# Substitutions in a nanobody against a bacterial DUF302 protein

## The starting design and its pose

The starting design was a nanobody (VHH) modelled against a bacterial DUF302 domain-containing protein.

Target sequence: MSQTDPAYGYTTHLPGIPFAEARTRVTDALKAQGFGVLTEIDVTATLKAKLDKDFRQYVILGACNPALAFKALSAELGIGLMLPCNVCVWEEEGGSVVSIVKPSAMFQVVQSEALDEVMRDADARLQQALTQVAAR

Starting nanobody: QLQLVESGGGLVQPGGSLRLSCEASGSGFSIEAMAWYRQAPGKQRELVAWISTIGITGYADSVKGRFTISRDNAKNTVYLQMNSLRPEDTAIYYCAALAGKGDTLDLHWGKGTPVTVSS

Backbone model:
Amino acid sequence: MSQTDPAYGYTTHLPGIPFAEARTRVTDALKAQGFGVLTEIDVTATLKAKLDKDFRQYVILGACNPALAFKALSAELGIGLMLPCNVCVWEEEGGSVVSIVKPSAMFQVVQSEALDEVMRDADARLQQALTQVAAR
Amino acid sequence: QLQLVESGGGLVQPGGSLRLSCEASGSGFSIEAMAWYRQAPGKQRELVAWISTIGITGYADSVKGRFTISRDNAKNTVYLQMNSLRPEDTAIYYCAALAGKGDTLDLHWGKGTPVTVSS
Repeated sequence: MSQTDPAYGYTTHLPGIPFAEARTRVTDALKAQGFGVLTEIDVTATLKAKLDKDFRQYVILGACNPALAFKALSAELGIGLMLPCNVCVWEEEGGSVVSIVKPSAMFQVVQSEALDEVMRDADARLQQALTQVAAR
Repeated sequence: QLQLVESGGGLVQPGGSLRLSCEASGSGFSIEAMAWYRQAPGKQRELVAWISTIGITGYADSVKGRFTISRDNAKNTVYLQMNSLRPEDTAIYYCAALAGKGDTLDLHWGKGTPVTVSS
């Protein structure tokens, strides 16, 4: 039993797949769906540098589909607080984990039709990215 | 266990049409994206088309304009209408579904249905 898979993410486990390969798979899958990686937080290196703590391989990738981001920001400038779409990759015993934020968790209060459309489109494309990660 | 059962494959002449179906069944599964993949002899499995629960779709460039994916959410069934078939479309076609019972999603595969396009 595990489980600490977050209710606010779409998560898949990749047994036997090392961290670097999982990271490449998700980056490629995101690109295929129009999401570029705009930001990156190397959690492992940051915790070592700032706290001298060892931590599993863990990266947070900020993924952005520019067309969807433009629509969202045009509908509501404040939505930038919830952007970009965070994608996490981390090492676990025997493999890796990929977890992608659910757009519904990002947009808990949808107050416009335009944001709702962006949420649904992003959700579909991020689910397909996860499918591609799992298929390889 | 989630089961995916494909049907509709077969032998067809170039220029012909086939319609593939795939029904997903399994108690307690939340079925999200569904897709068709194909694998020709000696090649890697490749995505053909995908569809979300709300009808957003995507296609490989090689099939765009000739193939149409659709789904019936009430039946948990995905379809692939394949028109203007070419010999290079010959492959085993696999249904895939991204699904899970909780917050973890896994990709589930059907057994595949062969499609042969030949004179």

Residues are numbered sequentially along each chain, not by an antibody scheme. Every structure, and every gain, loss or absence of change, was a computational estimate rather than a measurement.

Much of the nanobody lay against a helical surface running from target R120 to A135. Its CDR2 covered the stretch from R120 to Q128, its CDR1 hydrogen-bonded to target Q127, and framework residues Y37 and W109 met the far end. CDR3 placed L98 and L107 on this surface and also reached a strand (Y10 to T12) and a loop (D5 to A7) near the target's N terminus. Each variant was built on the running best, initially the starting design, and compared with it.

## The helical surface and its margins

The substitution I56K put a lysine in CDR2, where isoleucine had rested against target D121 and A124. Predicted binding was weaker. The variant could not be placed reliably, but the result suggested that this site prefers a nonpolar side chain to a charged one, despite the nearby aspartate.

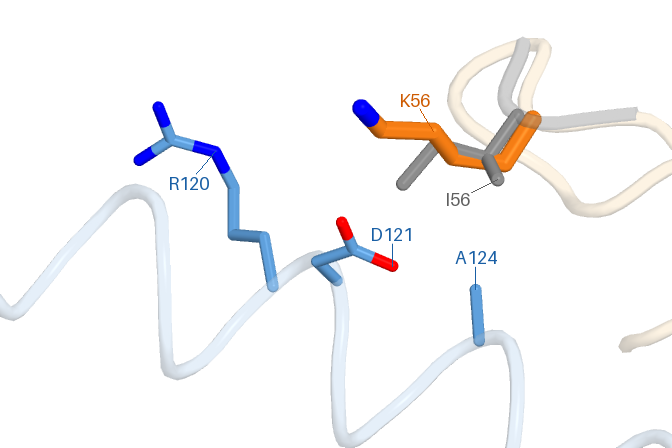
Binder I56K beside target R120, D121 and A124, with the old side chain in gray, the new one in orange and target residues in blue. These views use one predicted model apiece and draw its polar contacts as dashes; the text counts only contacts that most of the models share.

S52M/L98G changed a CDR2 serine touching target A124 and a CDR3 leucine touching target Q127 and L130. The pair was predicted to destabilize the complex severely, and no dependable pose emerged. Methionine may have crowded the helix, or glycine may have left a cavity; the two effects could not be separated.

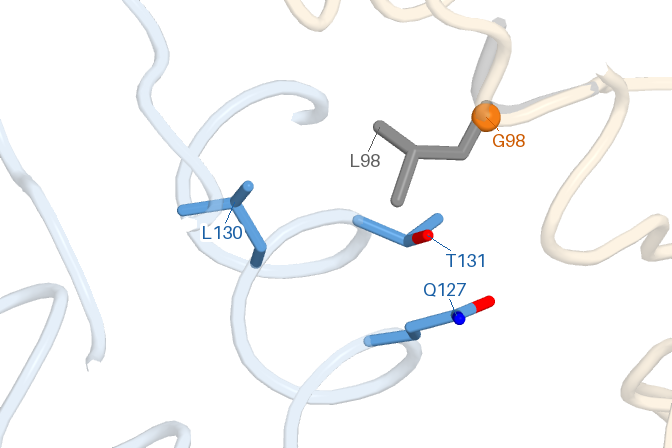
Binder L98G near target Q127, L130 and T131, with the variant superimposed on the earlier design's pose.

In W50F/T104N, the original tryptophan had covered target A124, R125 and Q128, and the threonine had hydrogen-bonded to target D5. Predicted binding was much weaker, with the nanobody's position uncertain. A smaller ring on the helix or altered hydrogen bonding at the loop could each have contributed.

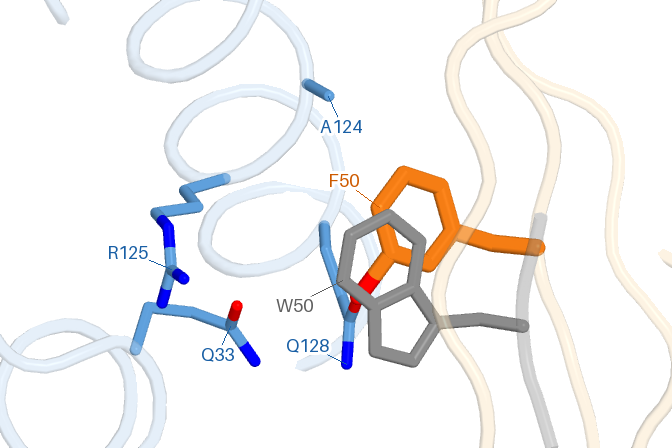
Binder W50F with target Q33, A124, R125 and Q128.

G58K added a long, basic side chain at a CDR2 position that had no consistent contact with the target. It was predicted to stabilize the complex and became the running best. Binder K58 lay near the similarly charged target R125, which did not explain the gain. Binder W50, however, now touched target Q127 and hydrogen-bonded to Q128 and T131, while binder E32 and A33 lost their hold on Q127. The benefit may therefore have been indirect, through a better seated tryptophan.

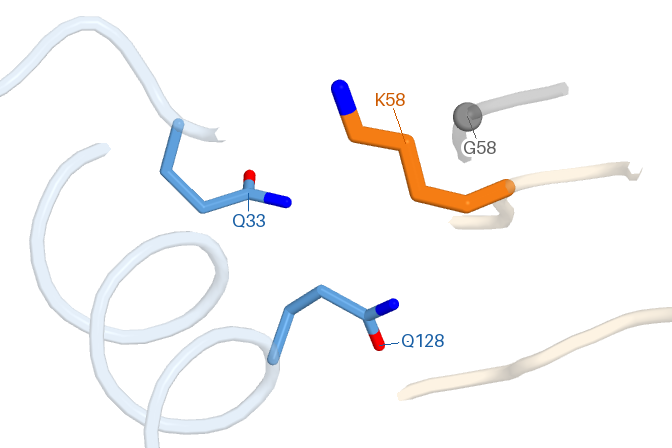
Binder G58K with target Q33 and Q128.

L98V shortened the CDR3 leucine that, in the G58K background, lay against target L130. This was expected to hurt badly, and the model gave no trustworthy pose. Valine is also hydrophobic, but it branches closer to the backbone and probably lacked the reach to fill the same space.

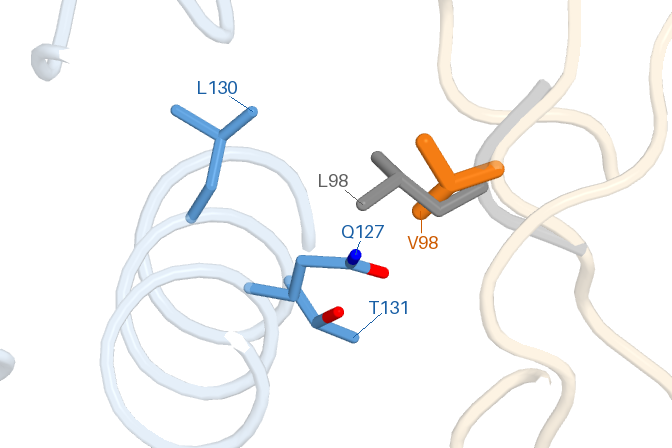
Binder L98V near target Q127, L130 and T131, overlaid on the earlier design's pose.

W50S/L105I altered both sides of the interface. Binder W50 had contacted target A124, Q127, Q128 and T131, while L105 had touched target Y10 and L130 and bonded through its backbone to T11 and T12. Predicted binding fell sharply, leaving no well-defined arrangement. Loss of the large ring was a plausible cause, although this variant isolated neither substitution.

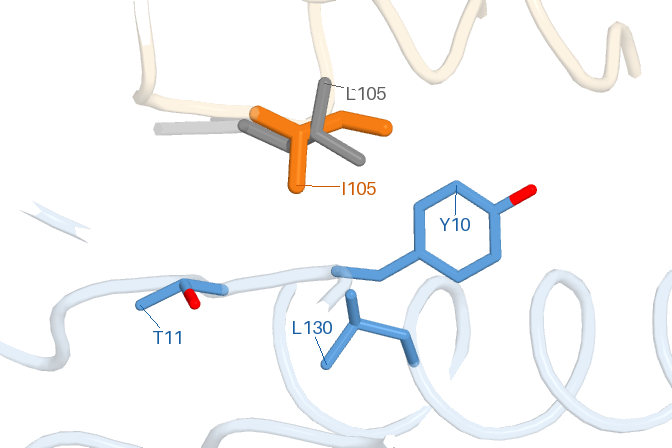
Binder L105I with target Y10, T11 and L130.

I56M replaced the isoleucine resting on target A124 with a more flexible nonpolar residue. Predicted binding was essentially unchanged, and isoleucine was retained. Methionine touched both target D121 and A124, consistent with a site that accepts more than one hydrophobic shape.

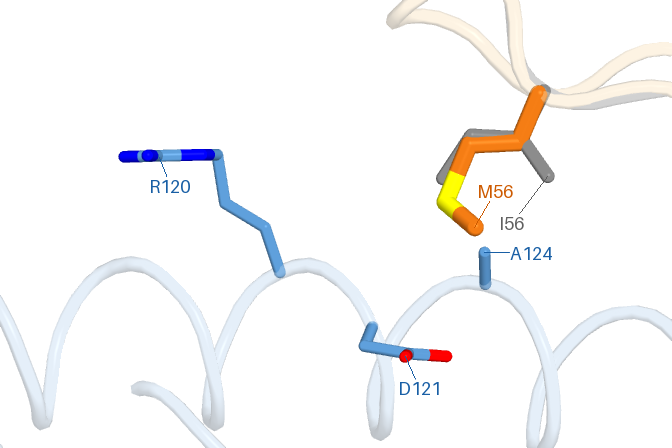
Binder I56M with target R120, D121 and A124.

## CDR3 at the N-terminal loop

T104G removed a side chain from a residue that hydrogen-bonded to target D5 and leaned on H13. The change was predicted to destabilize the complex. The backbones of binder G104 and G102 now bonded to D5, and binder K58 traded its proximity to target R125 for contact with Q128. Binder Y37 and D103 lost their contacts with target A135 and D5, respectively. The new backbone bonds apparently did not offset the lost packing or glycine's added flexibility.

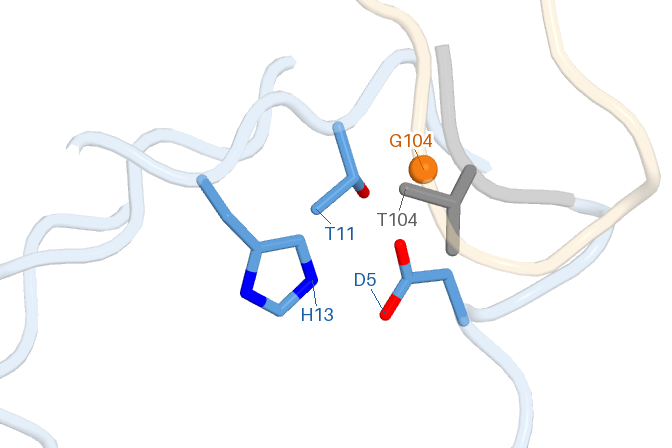
Binder T104G with target D5, T11 and H13.

D103L exchanged the aspartate lying along target D5, P6 and A7 for a leucine. It was expected neither to help nor to hurt appreciably and was not kept. Leucine touched the same residues, suggesting that removing a negative charge beside target D5 was not enough by itself.

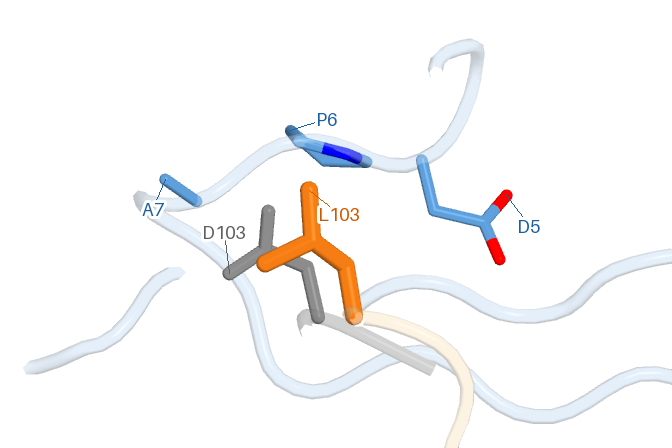
Binder D103L with target D5, P6 and A7.

D103W put a large aromatic ring in place of the same aspartate on target D5, P6 and A7. Weaker binding was predicted. The loop contacts persisted, while binder W50 lost its hydrogen bond to target Q128. The ring may have been too bulky for the site, but the contacts offered no clear explanation.

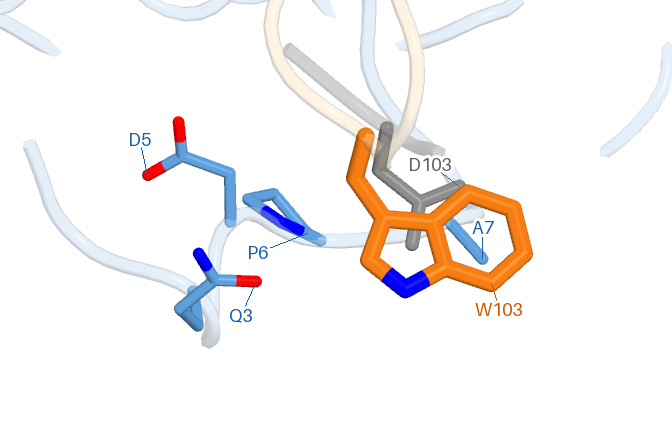
Binder D103W with target Q3, D5, P6 and A7.

## Across the helix, strand and loop

W50I substituted an aliphatic side chain for the tryptophan spanning target A124, Q127, Q128 and T131. It was predicted to destabilize the complex greatly, and no pose could be assigned with confidence. Isoleucine lacks both the broad face of the indole ring and its hydrogen-bond donor, so hydrophobicity alone seemed insufficient here.

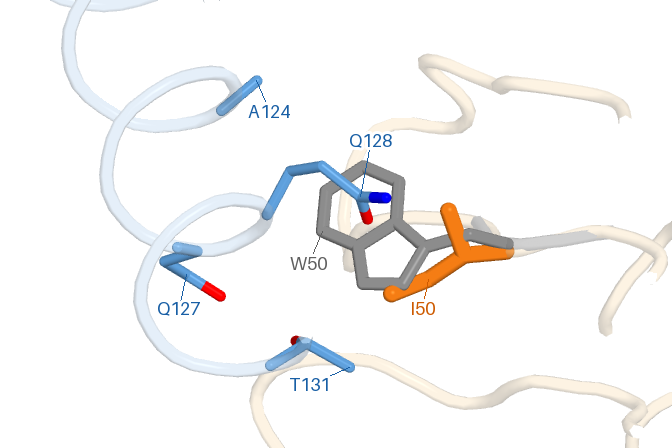
Binder W50I near target A124, Q127, Q128 and T131, with the variant placed in the earlier design's pose.

L105P introduced proline where leucine touched target Y10 and L130 and made backbone hydrogen bonds to T11 and T12. Predicted binding was far weaker, and the geometry of the complex was unresolved. Proline has no backbone NH and restricts the chain's conformation, which probably disrupted pairing with the target strand.

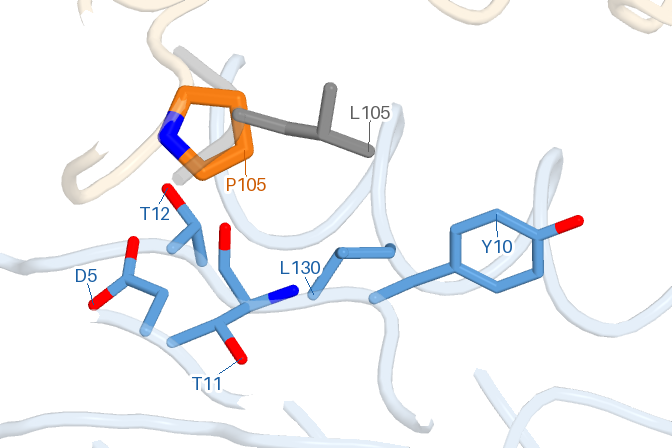
Binder L105P with target D5, Y10, T11, T12 and L130.

D103N converted the aspartate against target D5, P6 and A7 into its neutral amide. This was expected to help, and it joined G58K in the running best. Asparagine kept the loop contacts and added a hydrogen bond to the backbone of target D5. Elsewhere, binder K58 left target R125 for Q128, and binder W50 lost its bond to Q128, so that loss alone was unlikely to explain the D103W result. Because leucine had changed little, the new hydrogen bond was a likelier source of the gain than charge removal alone.

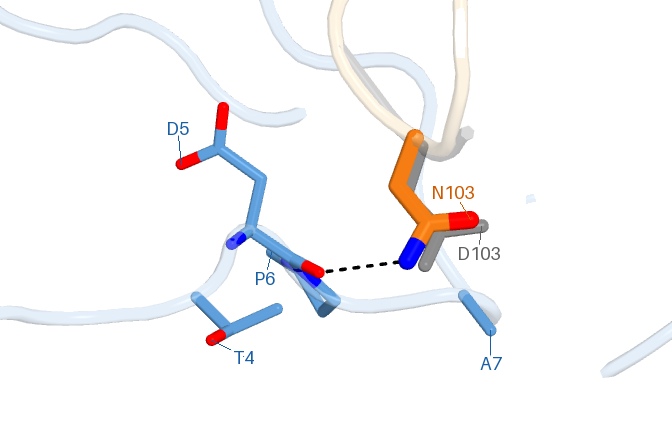
Binder D103N with target T4, D5, P6 and A7.

K58H/L105I changed the lysine now touching target Q128 and the strand-paired leucine touching target Y10 and L130. Predicted binding was stronger, and both substitutions were carried forward. Binder H58 only grazed Q128, while I105 preserved the backbone bonds to target T11 and T12 and lay against Y10 and T11. Binder A33 and L98 regained contact with target Q127, and binder D106 formed a hydrogen bond to target T12. A β-branched isoleucine may suit strand pairing, but neither substitution could be credited alone. The result also pointed to W50S as the likelier problem in W50S/L105I.

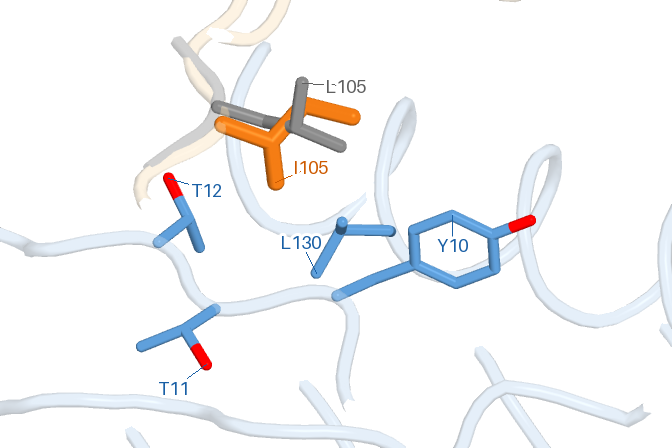
Binder L105I with target Y10, T11, T12 and L130.

W50H placed a smaller, more polar ring where tryptophan covered target A124, Q127, Q128 and T131 and hydrogen-bonded to T131. A large loss of stability was predicted. Histidine kept that bond and the Q128 and T131 contacts but no longer reached A124 or Q127. Binder A33, S52 and H58 gained interactions with target Q127, A124 and Q128, respectively, while binder I105 lost its packing against target T11. The breadth of the indole thus appeared to matter beyond its hydrogen bond.

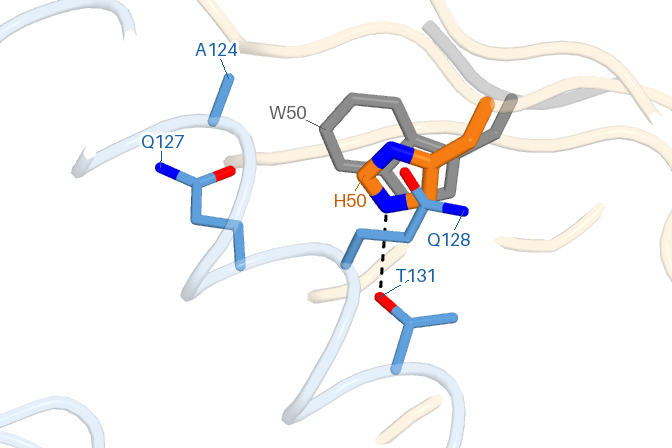
Binder W50H with target A124, Q127, Q128 and T131.

L98V/L107Q replaced the CDR3 leucines lying on target Q127 and L130 and on target T131, A134 and A135, respectively. The combination was expected to hurt severely and yielded no reliable pose. L98V had been damaging by itself in an earlier background. A polar glutamine may also have matched the alanine-rich patch poorly, but its share was unknown.

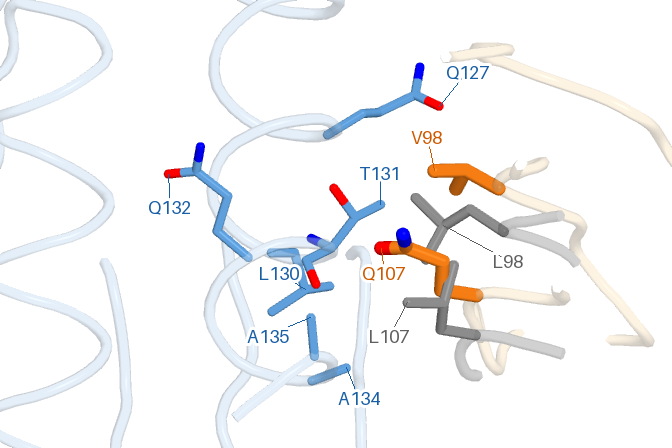
Binder L98V/L107Q with target Q127, L130, T131, Q132, A134 and A135.

## The resulting interface

The best design overall carried G58H/D103N/L105I. Its predicted binding was much stronger than that of the starting design, and its interface was modelled with confidence.

Final nanobody: QLQLVESGGGLVQPGGSLRLSCEASGSGFSIEAMAWYRQAPGKQRELVAWISTIGITHYADSVKGRFTISRDNAKNTVYLQMNSLRPEDTAIYYCAALAGKGNTIDLHWGKGTPVTVSS

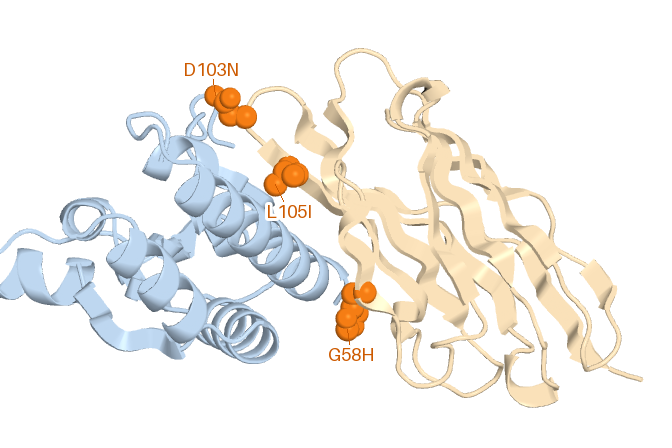
The whole final complex, with the target in pale blue, the binder in pale orange and the side chains that differ from the start as orange spheres.

On the target's helical surface, the predictions favored a full tryptophan ring at binder position 50, spanning target A124 to T131, and leucine at position 98, reaching target L130. Binder position 56 accepted isoleucine or methionine. Lysine was preferred to glycine at position 58, whereas histidine there was assessed only alongside L105I. Binder L107, Y37 and W109 covered the region around target A135, although none was varied alone.

At the target's N-terminal strand and loop, the predictions favored leucine or isoleucine at binder position 105, with a backbone free to pair with target T11. They also favored compact hydrogen-bonding residues, N103 and T104, facing target D5. They argued against smaller side chains at binder positions 50 and 98, lysine at 56, tryptophan at 103, glycine at 104 and proline at 105.